# Fitting a minibinder to SirA, swap by swap

How do you cover greasy side chains while satisfying the charges around them? That is the problem posed by this mostly helical site on SirA, a sporulation inhibitor of replication from Bacillaceae, where aromatic and aliphatic residues lie among glutamates, lysines and an arginine.

Target sequence: MVRYWIYLLNDEVAAHYRHRTEKVVELLREHQYAKAPLKTICRKQVEFITERLSFSRLELGLKQYFSGHVGKNLERNMFILRNDVGEEALLVVQKRRLLLVADSASLAADIGQALAQLAPSFLAVAADFADYHWLSAPAQGRKFA

Starting 74-residue minibinder: MIDFNDPEELKKFLLALLEYDEEIKELLEKYKKKGSSKKIKVEAAIELEEILKKKYGPYIAKYAFYLVVEFYNN

Backbone model:
């Protein structure tokens, strides 16, 4: 089982921080764990560097680029994704990030490739913020840091 | 000495920079006169980060985005 936070960064921010991605991840991590009043500072920074996510745009893109079944649960604001070998993933859509929970790393990678077709600036971050990778075709972005 | 581990003191210091640091104010006014697009604001934050790093160190410099947001909203 694999868990990632997935953020869509503003393209200008992504361009400037591609070679120093760890600074972006630290901003995201600080927001995750901060309490008031630091939380408000961190939230404003995260809202500035990220883009809002559209459930309808994600649905269209997943149906176009993910090879498996794309189900949805509107009450839980999530997609239910299945590949042809019966593995399942949940993709929870939040305002400024996605939560991906996948049965396997292979399924997570396939979903990541589908997301990369929608935008160049998706950043996947481990649930503990200890690791990251860009979903775009050059997933080696962290090697430039 | 300001205790940057105290979030209330950190916030007061950051907001004081917008009021009392003339170099920061001049930079941010320059960008605000160019416009309010996200591209302009990101450019302001990148240049502001370098000024903050030189004057106040890397810990303060990581809040450049917050300062740009507060400047444009006030």
């Amino acid at each position: 089982m694999v868990r990632y936070w997935i953020y869509l960064l503003n393209d200008e921010v992504a361009a400037h921080y591609r070679h120093r991605t760890e600074k972006v991840v630290e901003l995201l991590r600080e927001h995750q764990y901060a309490k008031a009043p630091l939380k408000t500072i961190c939230r404003k920074q995260v809202e500035f560097i990220t883009e809002r996510l559209s459930f309808s745009r994600l649905e269209l893109g997943l149906k176009q680029y993910f090879s498996g079944h794309v189900g949805k649960n509107l009450e839980r604001n999530m997609f239910i994704l299945r590949n042809d070998v019966g593995e399942e993933a949940l993709l929870v859509v939040q305002k400024r990030r996605l939560l991906l929970v996948a049965d396997s790393a292979s399924l997570a990678a396939d979903i990541g490739q589908a997301l990369a077709q929608l935008a160049p600036s998706f950043l996947a971050v481990a649930a503990d913020f200890a690791d990251y990778h860009w979903l775009s075709a050059p997933a080696q972005g962290r090697k430039f840091a | 000495m300001i205790d940057f581990n105290d979030p209330e003191e950190l916030k007061k210091f950051l907001l004081a920079l917008l009021e009392y640091d003339e170099e920061i104010k001049e930079l941010l006014e320059k960008y605000k006169k160019k416009g309010s697009s996200k591209k302009i604001k990101v450019e302001a934050a990148i240049e502001l980060e370098e000024i903050l790093k030189k004057k106040y160190g890397p810990y303060i410099a990581k809040y450049a985005f917050y300062l740009v947001v507060e400047f444009y909203n006030n």

The structures and outcomes here are all computed, with each verdict resting on a predicted interface rather than an experiment. Each variant is built on the running best and compared with it. Swapped residues always belong to the binder.

## K53→R

K53 in helix 3 sits near a like charge, target K23. What does arginine do there?

Result: Computed binding holds steady, and the running best stays. R53 finds no lasting target contact.

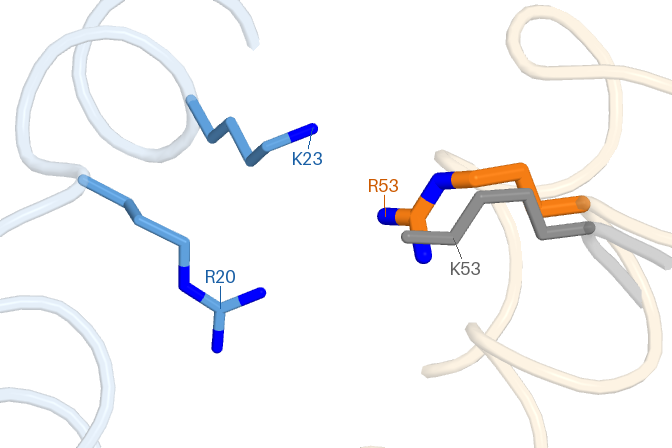
K53→R near target R20 and K23, with the old side chain gray, the new one orange and target residues blue. Dashes in these pictures mark polar contacts in a single prediction; the text goes by what most predictions agree on, which may be fewer bonds.

## E8→R/K39→S/E43→K/V69→P

E8 in helix 1 touches target P37, K39 and E43 in helix 3 sit by target E12, and V69 in helix 4 meets target F48. What if all four change?

Result: Computed binding goes down. R8 loses its contact, although S39 hydrogen-bonds to target E12 and K43 forms a salt bridge with it. P69 still meets target F48. Proline may strain the helix, but its effect is not isolated.

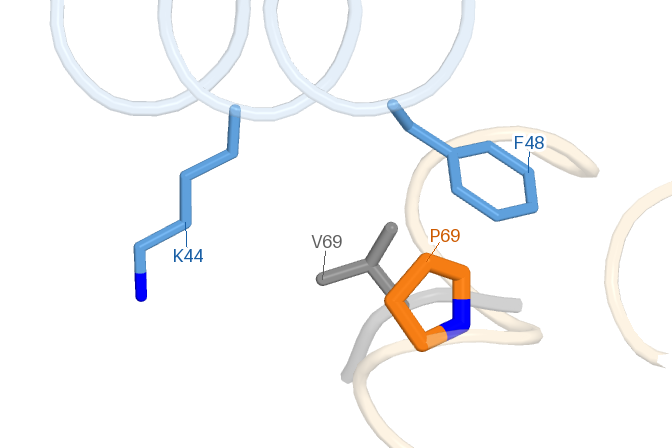
V69→P beside target K44 and F48.

## L14→I/V42→I

L14 in helix 1 grazes target I41, while V42 in helix 3 nestles against target E12, V13 and F48. How do isoleucines fare?

Result: Computed binding drops sharply. I14 has no stable contact, and I42 additionally reaches target N10. Either new shape could disturb packing.

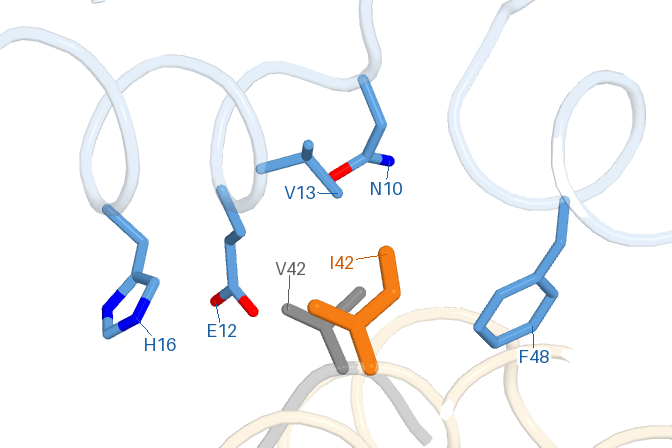
V42→I among target N10, E12, V13, H16 and F48.

## K39→M

Binder K39 rests against target E12. What happens with uncharged methionine?

Result: Computed binding goes far down. M39 keeps the contact, so the likely loss is lysine's attraction to the glutamate.

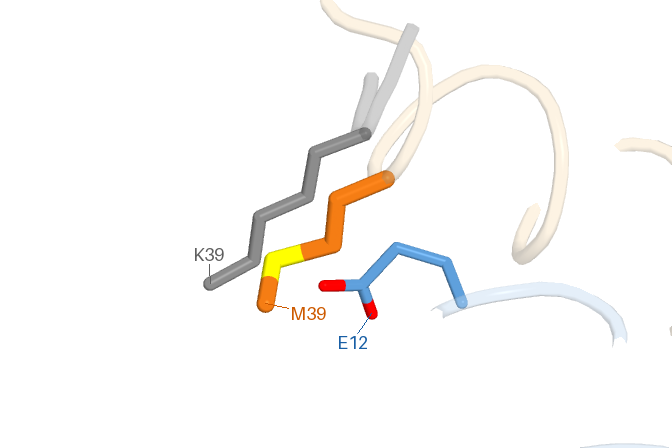
K39→M next to target E12.

## Y66→S

Y66 in helix 4 lies against target I41, K44 and Q45, with a backbone hydrogen bond to the last. How does serine compare?

Result: Computed binding falls steeply, and the binder cannot be placed reliably. Serine is probably too small to replace the ring's packing.

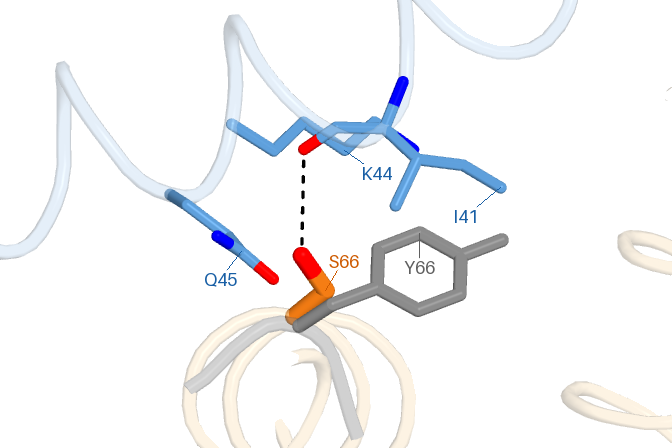
Y66→S with target I41, K44 and Q45.

## F65→L/Y66→H

Binder F65 touches target Y17, L27, Q45, F48 and I49, adjoining the patch under binder Y66. What follows when both rings are replaced?

Result: Computed binding is much lower, with no dependable pose. Smaller side chains may underfill this surface, though their effects cannot be separated.

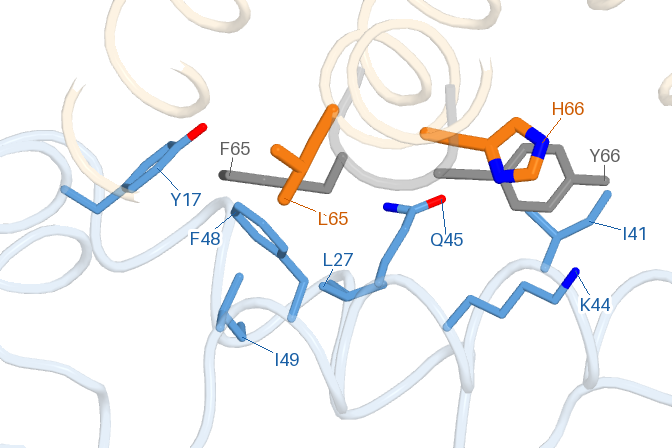
F65→L/Y66→H amid target Y17, L27, I41, Q45 and F48.

## V69→E

Binder V69 leans on target F48. Does glutamate suit this spot?

Result: Computed binding goes down. E69 still touches the ring, but binder F65 loses its packing against target Q45. A negative charge is probably a poor neighbor for phenylalanine.

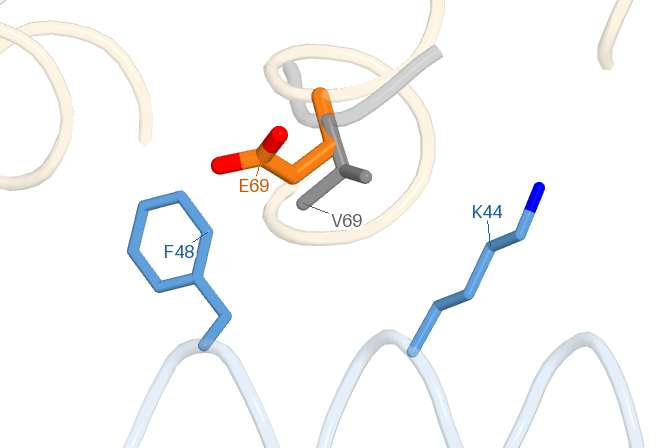
V69→E beside target K44 and F48.

## K38→F/K53→R

K38 in helix 3 touches target N10 and F48 and hydrogen-bonds to the latter's backbone. What does phenylalanine do, alongside the earlier arginine swap near target K23?

Result: Computed binding plunges. F38 touches target N10, E12, V13 and F48 but loses the hydrogen bond. Since K53→R alone is neutral, K38→F is the likely cause.

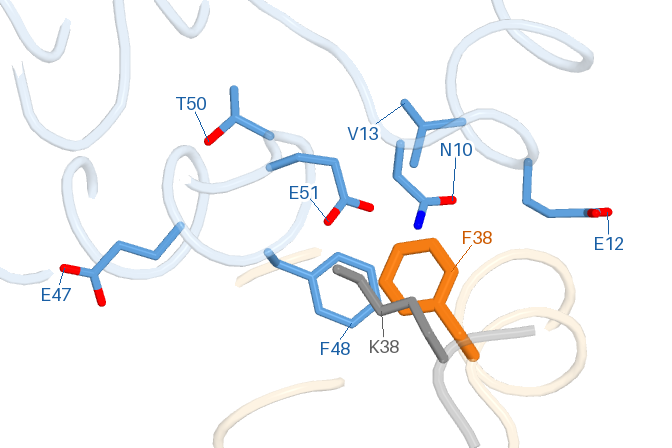
K38→F among target N10, E12, V13 and F48.

## I46→V/P58→A

I46 in helix 3 contacts target H16 and Y17, while P58 in helix 4 has no regular target partner. How do valine and alanine compare?

Result: Computed binding goes up, and both swaps enter the running best. V46 keeps the same partners, A58 has none, and binder F65 gains a backbone hydrogen bond to target Q45. Either swap might let the helices settle more favorably.

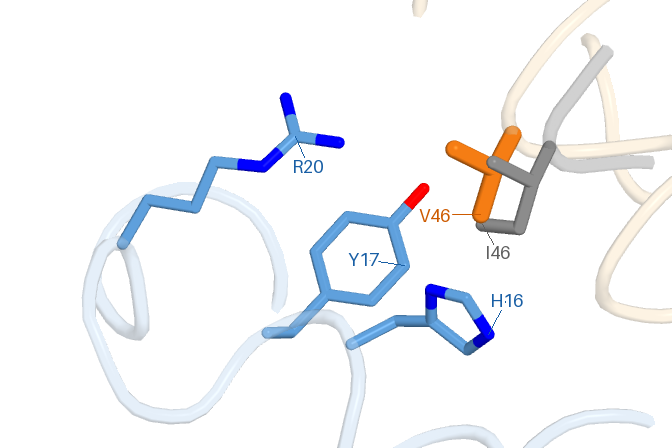
I46→V by target H16, Y17 and R20.

## K11→Q/E50→K

K11 in helix 1 rests on target I41, and E50 in helix 3 brushes target R20. Do their charges matter?

Result: Computed binding is about level, so neither swap is adopted here. Q11 keeps its contact, while K50 makes no lasting one.

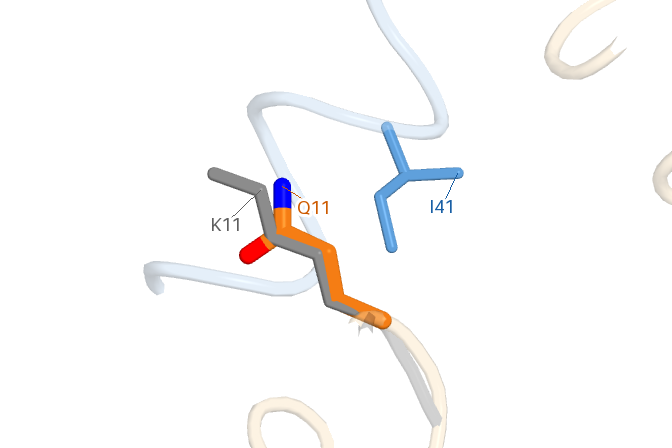
K11→Q against target I41.

## K11→Q/A16→G/E29→K/Y59→K

Binder K11 again starts against target I41. A16 in helix 1 and E29 in helix 2 lack stable target contacts, and Y59 in helix 4 skims target E30. What does this combination do?

Result: Computed binding rises, and all four swaps carry forward. Q11 still touches target I41, while the others have no steady partner. The contacts do not explain the gain.

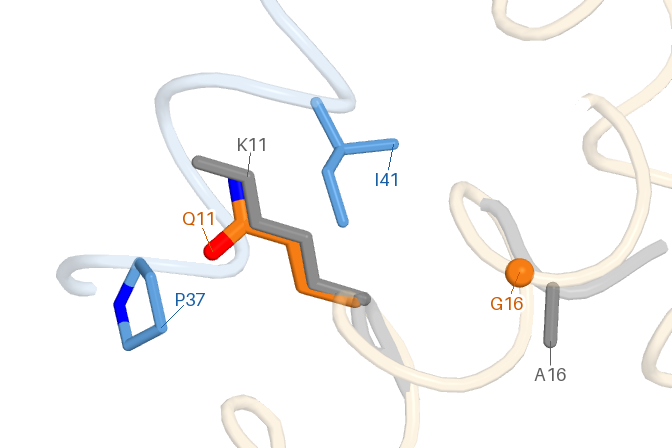
K11→Q/A16→G with target P37 and I41.

## L14→R/K41→H/K62→H/F65→W

Binder L14 grazes target I41, K41 in helix 3 meets target F48, and binder F65 occupies its largely nonpolar patch. K62 in helix 4 makes a salt bridge to target E30 and a backbone hydrogen bond to target Q45. What if all are swapped?

Result: Computed binding goes down heavily. H62 trades those links for a hydrogen bond to target E30 and packing against target E26 and L27. W65 adds a hydrogen bond to target Y17, H41 keeps its partner and R14 has none. The lost salt bridge or tryptophan's bulk may contribute.

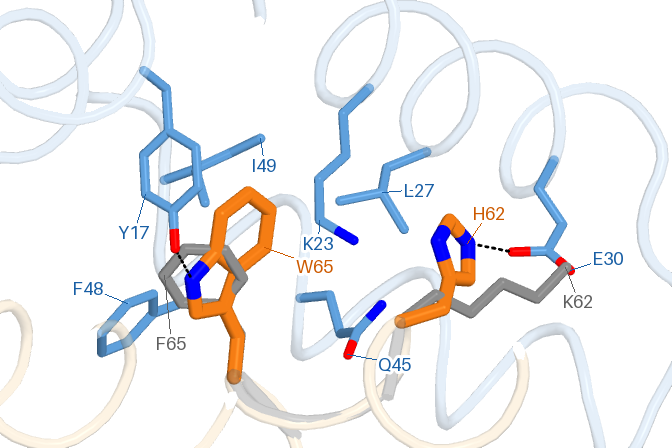
K62→H/F65→W among target Y17, L27, E30, Q45 and F48.

## K38→S/Y66→W

Binder K38 bonds to the backbone of target F48, and binder Y66 covers target I41, K44 and Q45. What if one shrinks and the other grows?

Result: Computed binding drops a long way. W66 keeps tyrosine's partners, while S38 hydrogen-bonds to target N10 and loses target F48. That loss echoes K38→F and may matter, though tryptophan could also cost something.

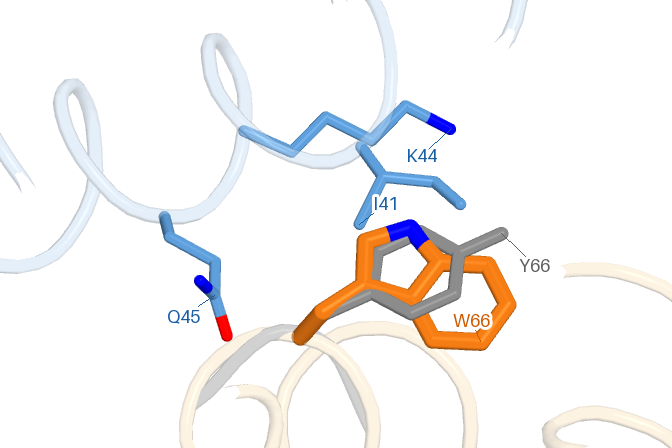
Y66→W over target I41, K44 and Q45.

## P7→V/Y66→V

P7 in helix 1 sits against target P37 and L38. How does valine fare there and in place of binder Y66, over target I41, K44 and Q45?

Result: Computed binding tumbles, leaving the pose uncertain. As with Y66→S, losing the ring is a plausible cause, though P7→V may contribute.

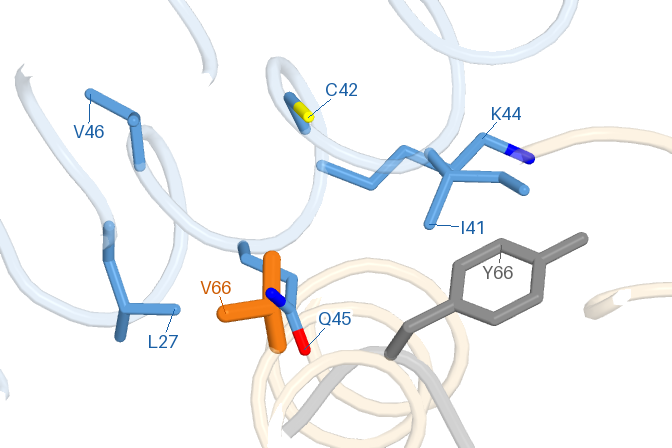
Y66→V laid onto the earlier design's pose, near target I41, K44 and Q45.

## P7→F/E8→V/V42→T/E49→N

Binder P7 and E8 touch target P37, and binder V42 meets target E12, V13, H16 and F48. E49 in helix 3 hydrogen-bonds to target Y17 and forms salt bridges with target R20 and K23. What comes of replacing them?

Result: Computed binding goes far down, and no trustworthy pose emerges. Asparagine cannot form salt bridges, one possible cause among several.

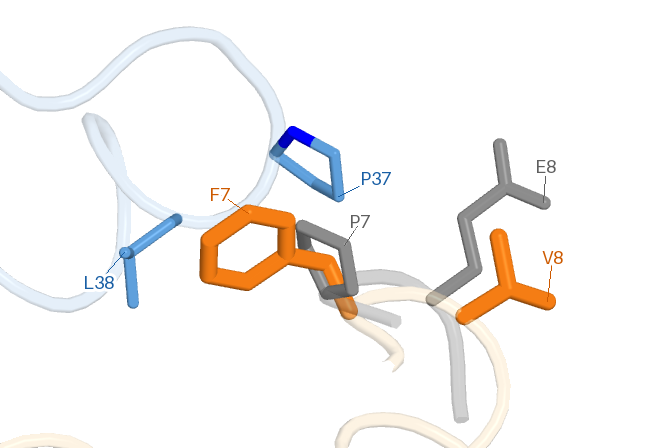
P7→F/E8→V overlaid on the earlier design's pose, by target P37 and L38.

## V42→L

Binder V42 contacts target E12, V13, H16 and F48. What difference does leucine make?

Result: Computed binding hardly moves, and valine stays. L42 loses target H16, and binder E49 loses its links to target Y17 and R20, suggesting some tolerance here.

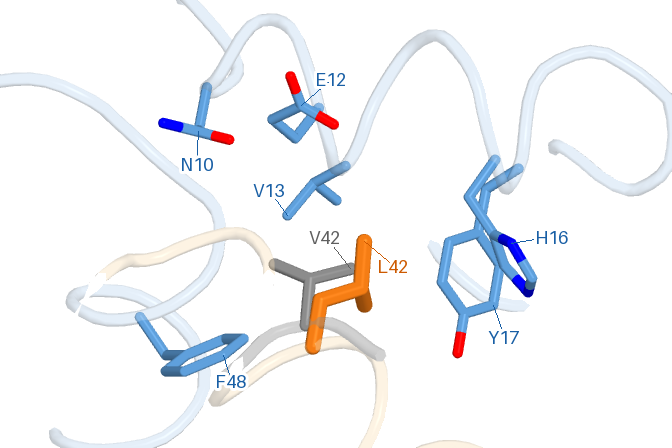
V42→L among target E12, V13, H16, Y17 and F48.

## A64→P

A64 in helix 4 only brushes target Q45. What does proline do here?

Result: Computed binding goes up, making this the running best. P64 remains at the fringe, but binder Y63 now packs against target Q45. Proline often distorts helices, and here a local adjustment may bring its neighbor closer.

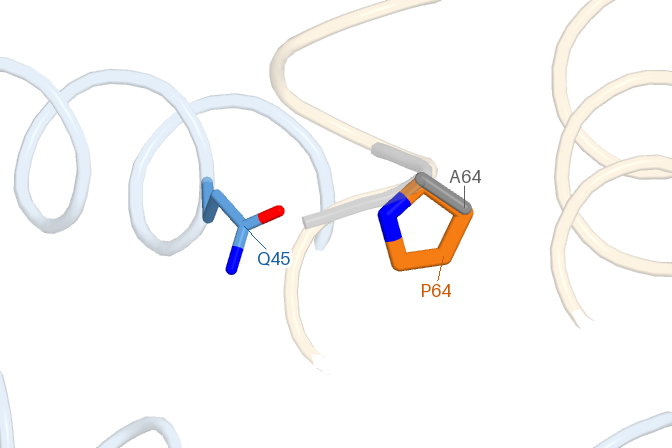
A64→P near target Q45.

## P7→S/L27→V/V42→F/V46→K

Binder P7 meets target P37 and L38, while binder L27 in helix 2 has no lasting target contact. Binder V42 and V46 share target H16 and touch target F48 and Y17, respectively. How does this set fare?

Result: Computed binding falls sharply. S7 gains a hydrogen bond to the backbone of target L38, but F42 loses target F48, K46 loses target Y17, and binder F65 loses target L27. Added bulk and charge may unsettle the central packing.

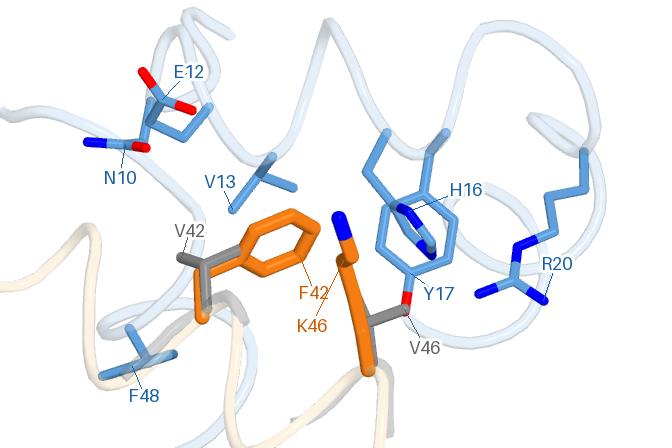
V42→F/V46→K facing target E12, V13, H16, Y17 and F48.

## E8→Y/E49→P

Binder E8 touches target P37, and binder E49 links target Y17, R20 and K23. What happens when both glutamates are swapped?

Result: Computed binding goes down steeply, with no reliable placement. Proline removes the charge at position 49 and may bend helix 3, but E8→Y cannot be excluded.

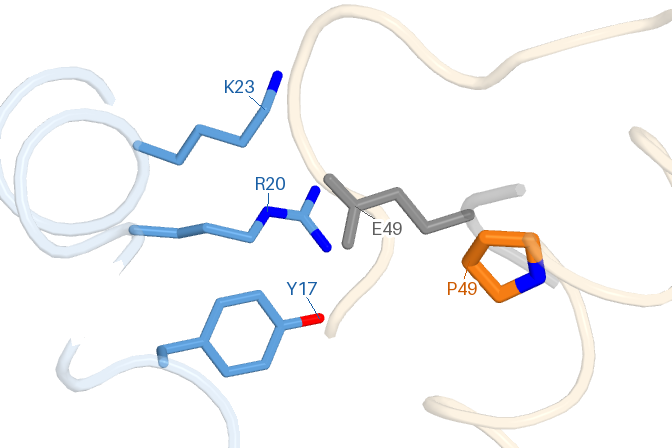
E49→P beside target Y17, R20 and K23.

## The final design

The overall best is the A64→P variant, carrying K11→Q/A16→G/E29→K/I46→V/P58→A/Y59→K/A64→P. Its computed binding is far above the starting design's, and its interface is confidently predicted.

Final sequence: MIDFNDPEELQKFLLGLLEYDEEIKELLKKYKKKGSSKKIKVEAAVELEEILKKKYGAKIAKYPFYLVVEFYNN

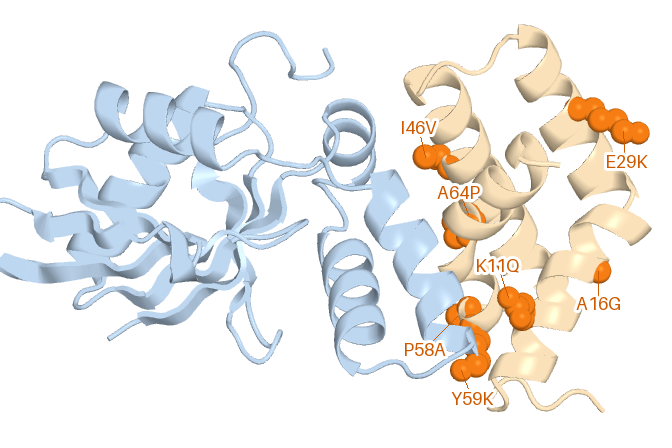
The final complex, with the target pale blue, the binder pale orange and side chains that differ from the start as orange spheres.

## What SirA wants from a binder

The predictions favor an aromatic center on helix 4, with binder F65 against target Y17, L27, F48 and I49, and binder Y66 across target I41, K44 and Q45. Around it, the best design keeps nonpolar V69 on target F48, Y63 hydrogen-bonded to target E30, K62 paired with target E26 and E30, and E70 paired with target K44.

On helix 3, they favor lysine at 38 to reach the backbone of target F48, lysine at 39 beside target E12, and glutamate at 49 facing target R20 and K23. Modest aliphatic side chains suit the space between: valine or leucine at 42, and valine at 46.

Single swaps argue against serine at binder position 66, methionine at 39 and glutamate at 69. Combined swaps warn, less conclusively, against replacing binder K38 or E49 and against enlarging positions 42 and 65 with big rings. The predicted gains come from variants that preserve the central contacts and make conservative or peripheral changes around them.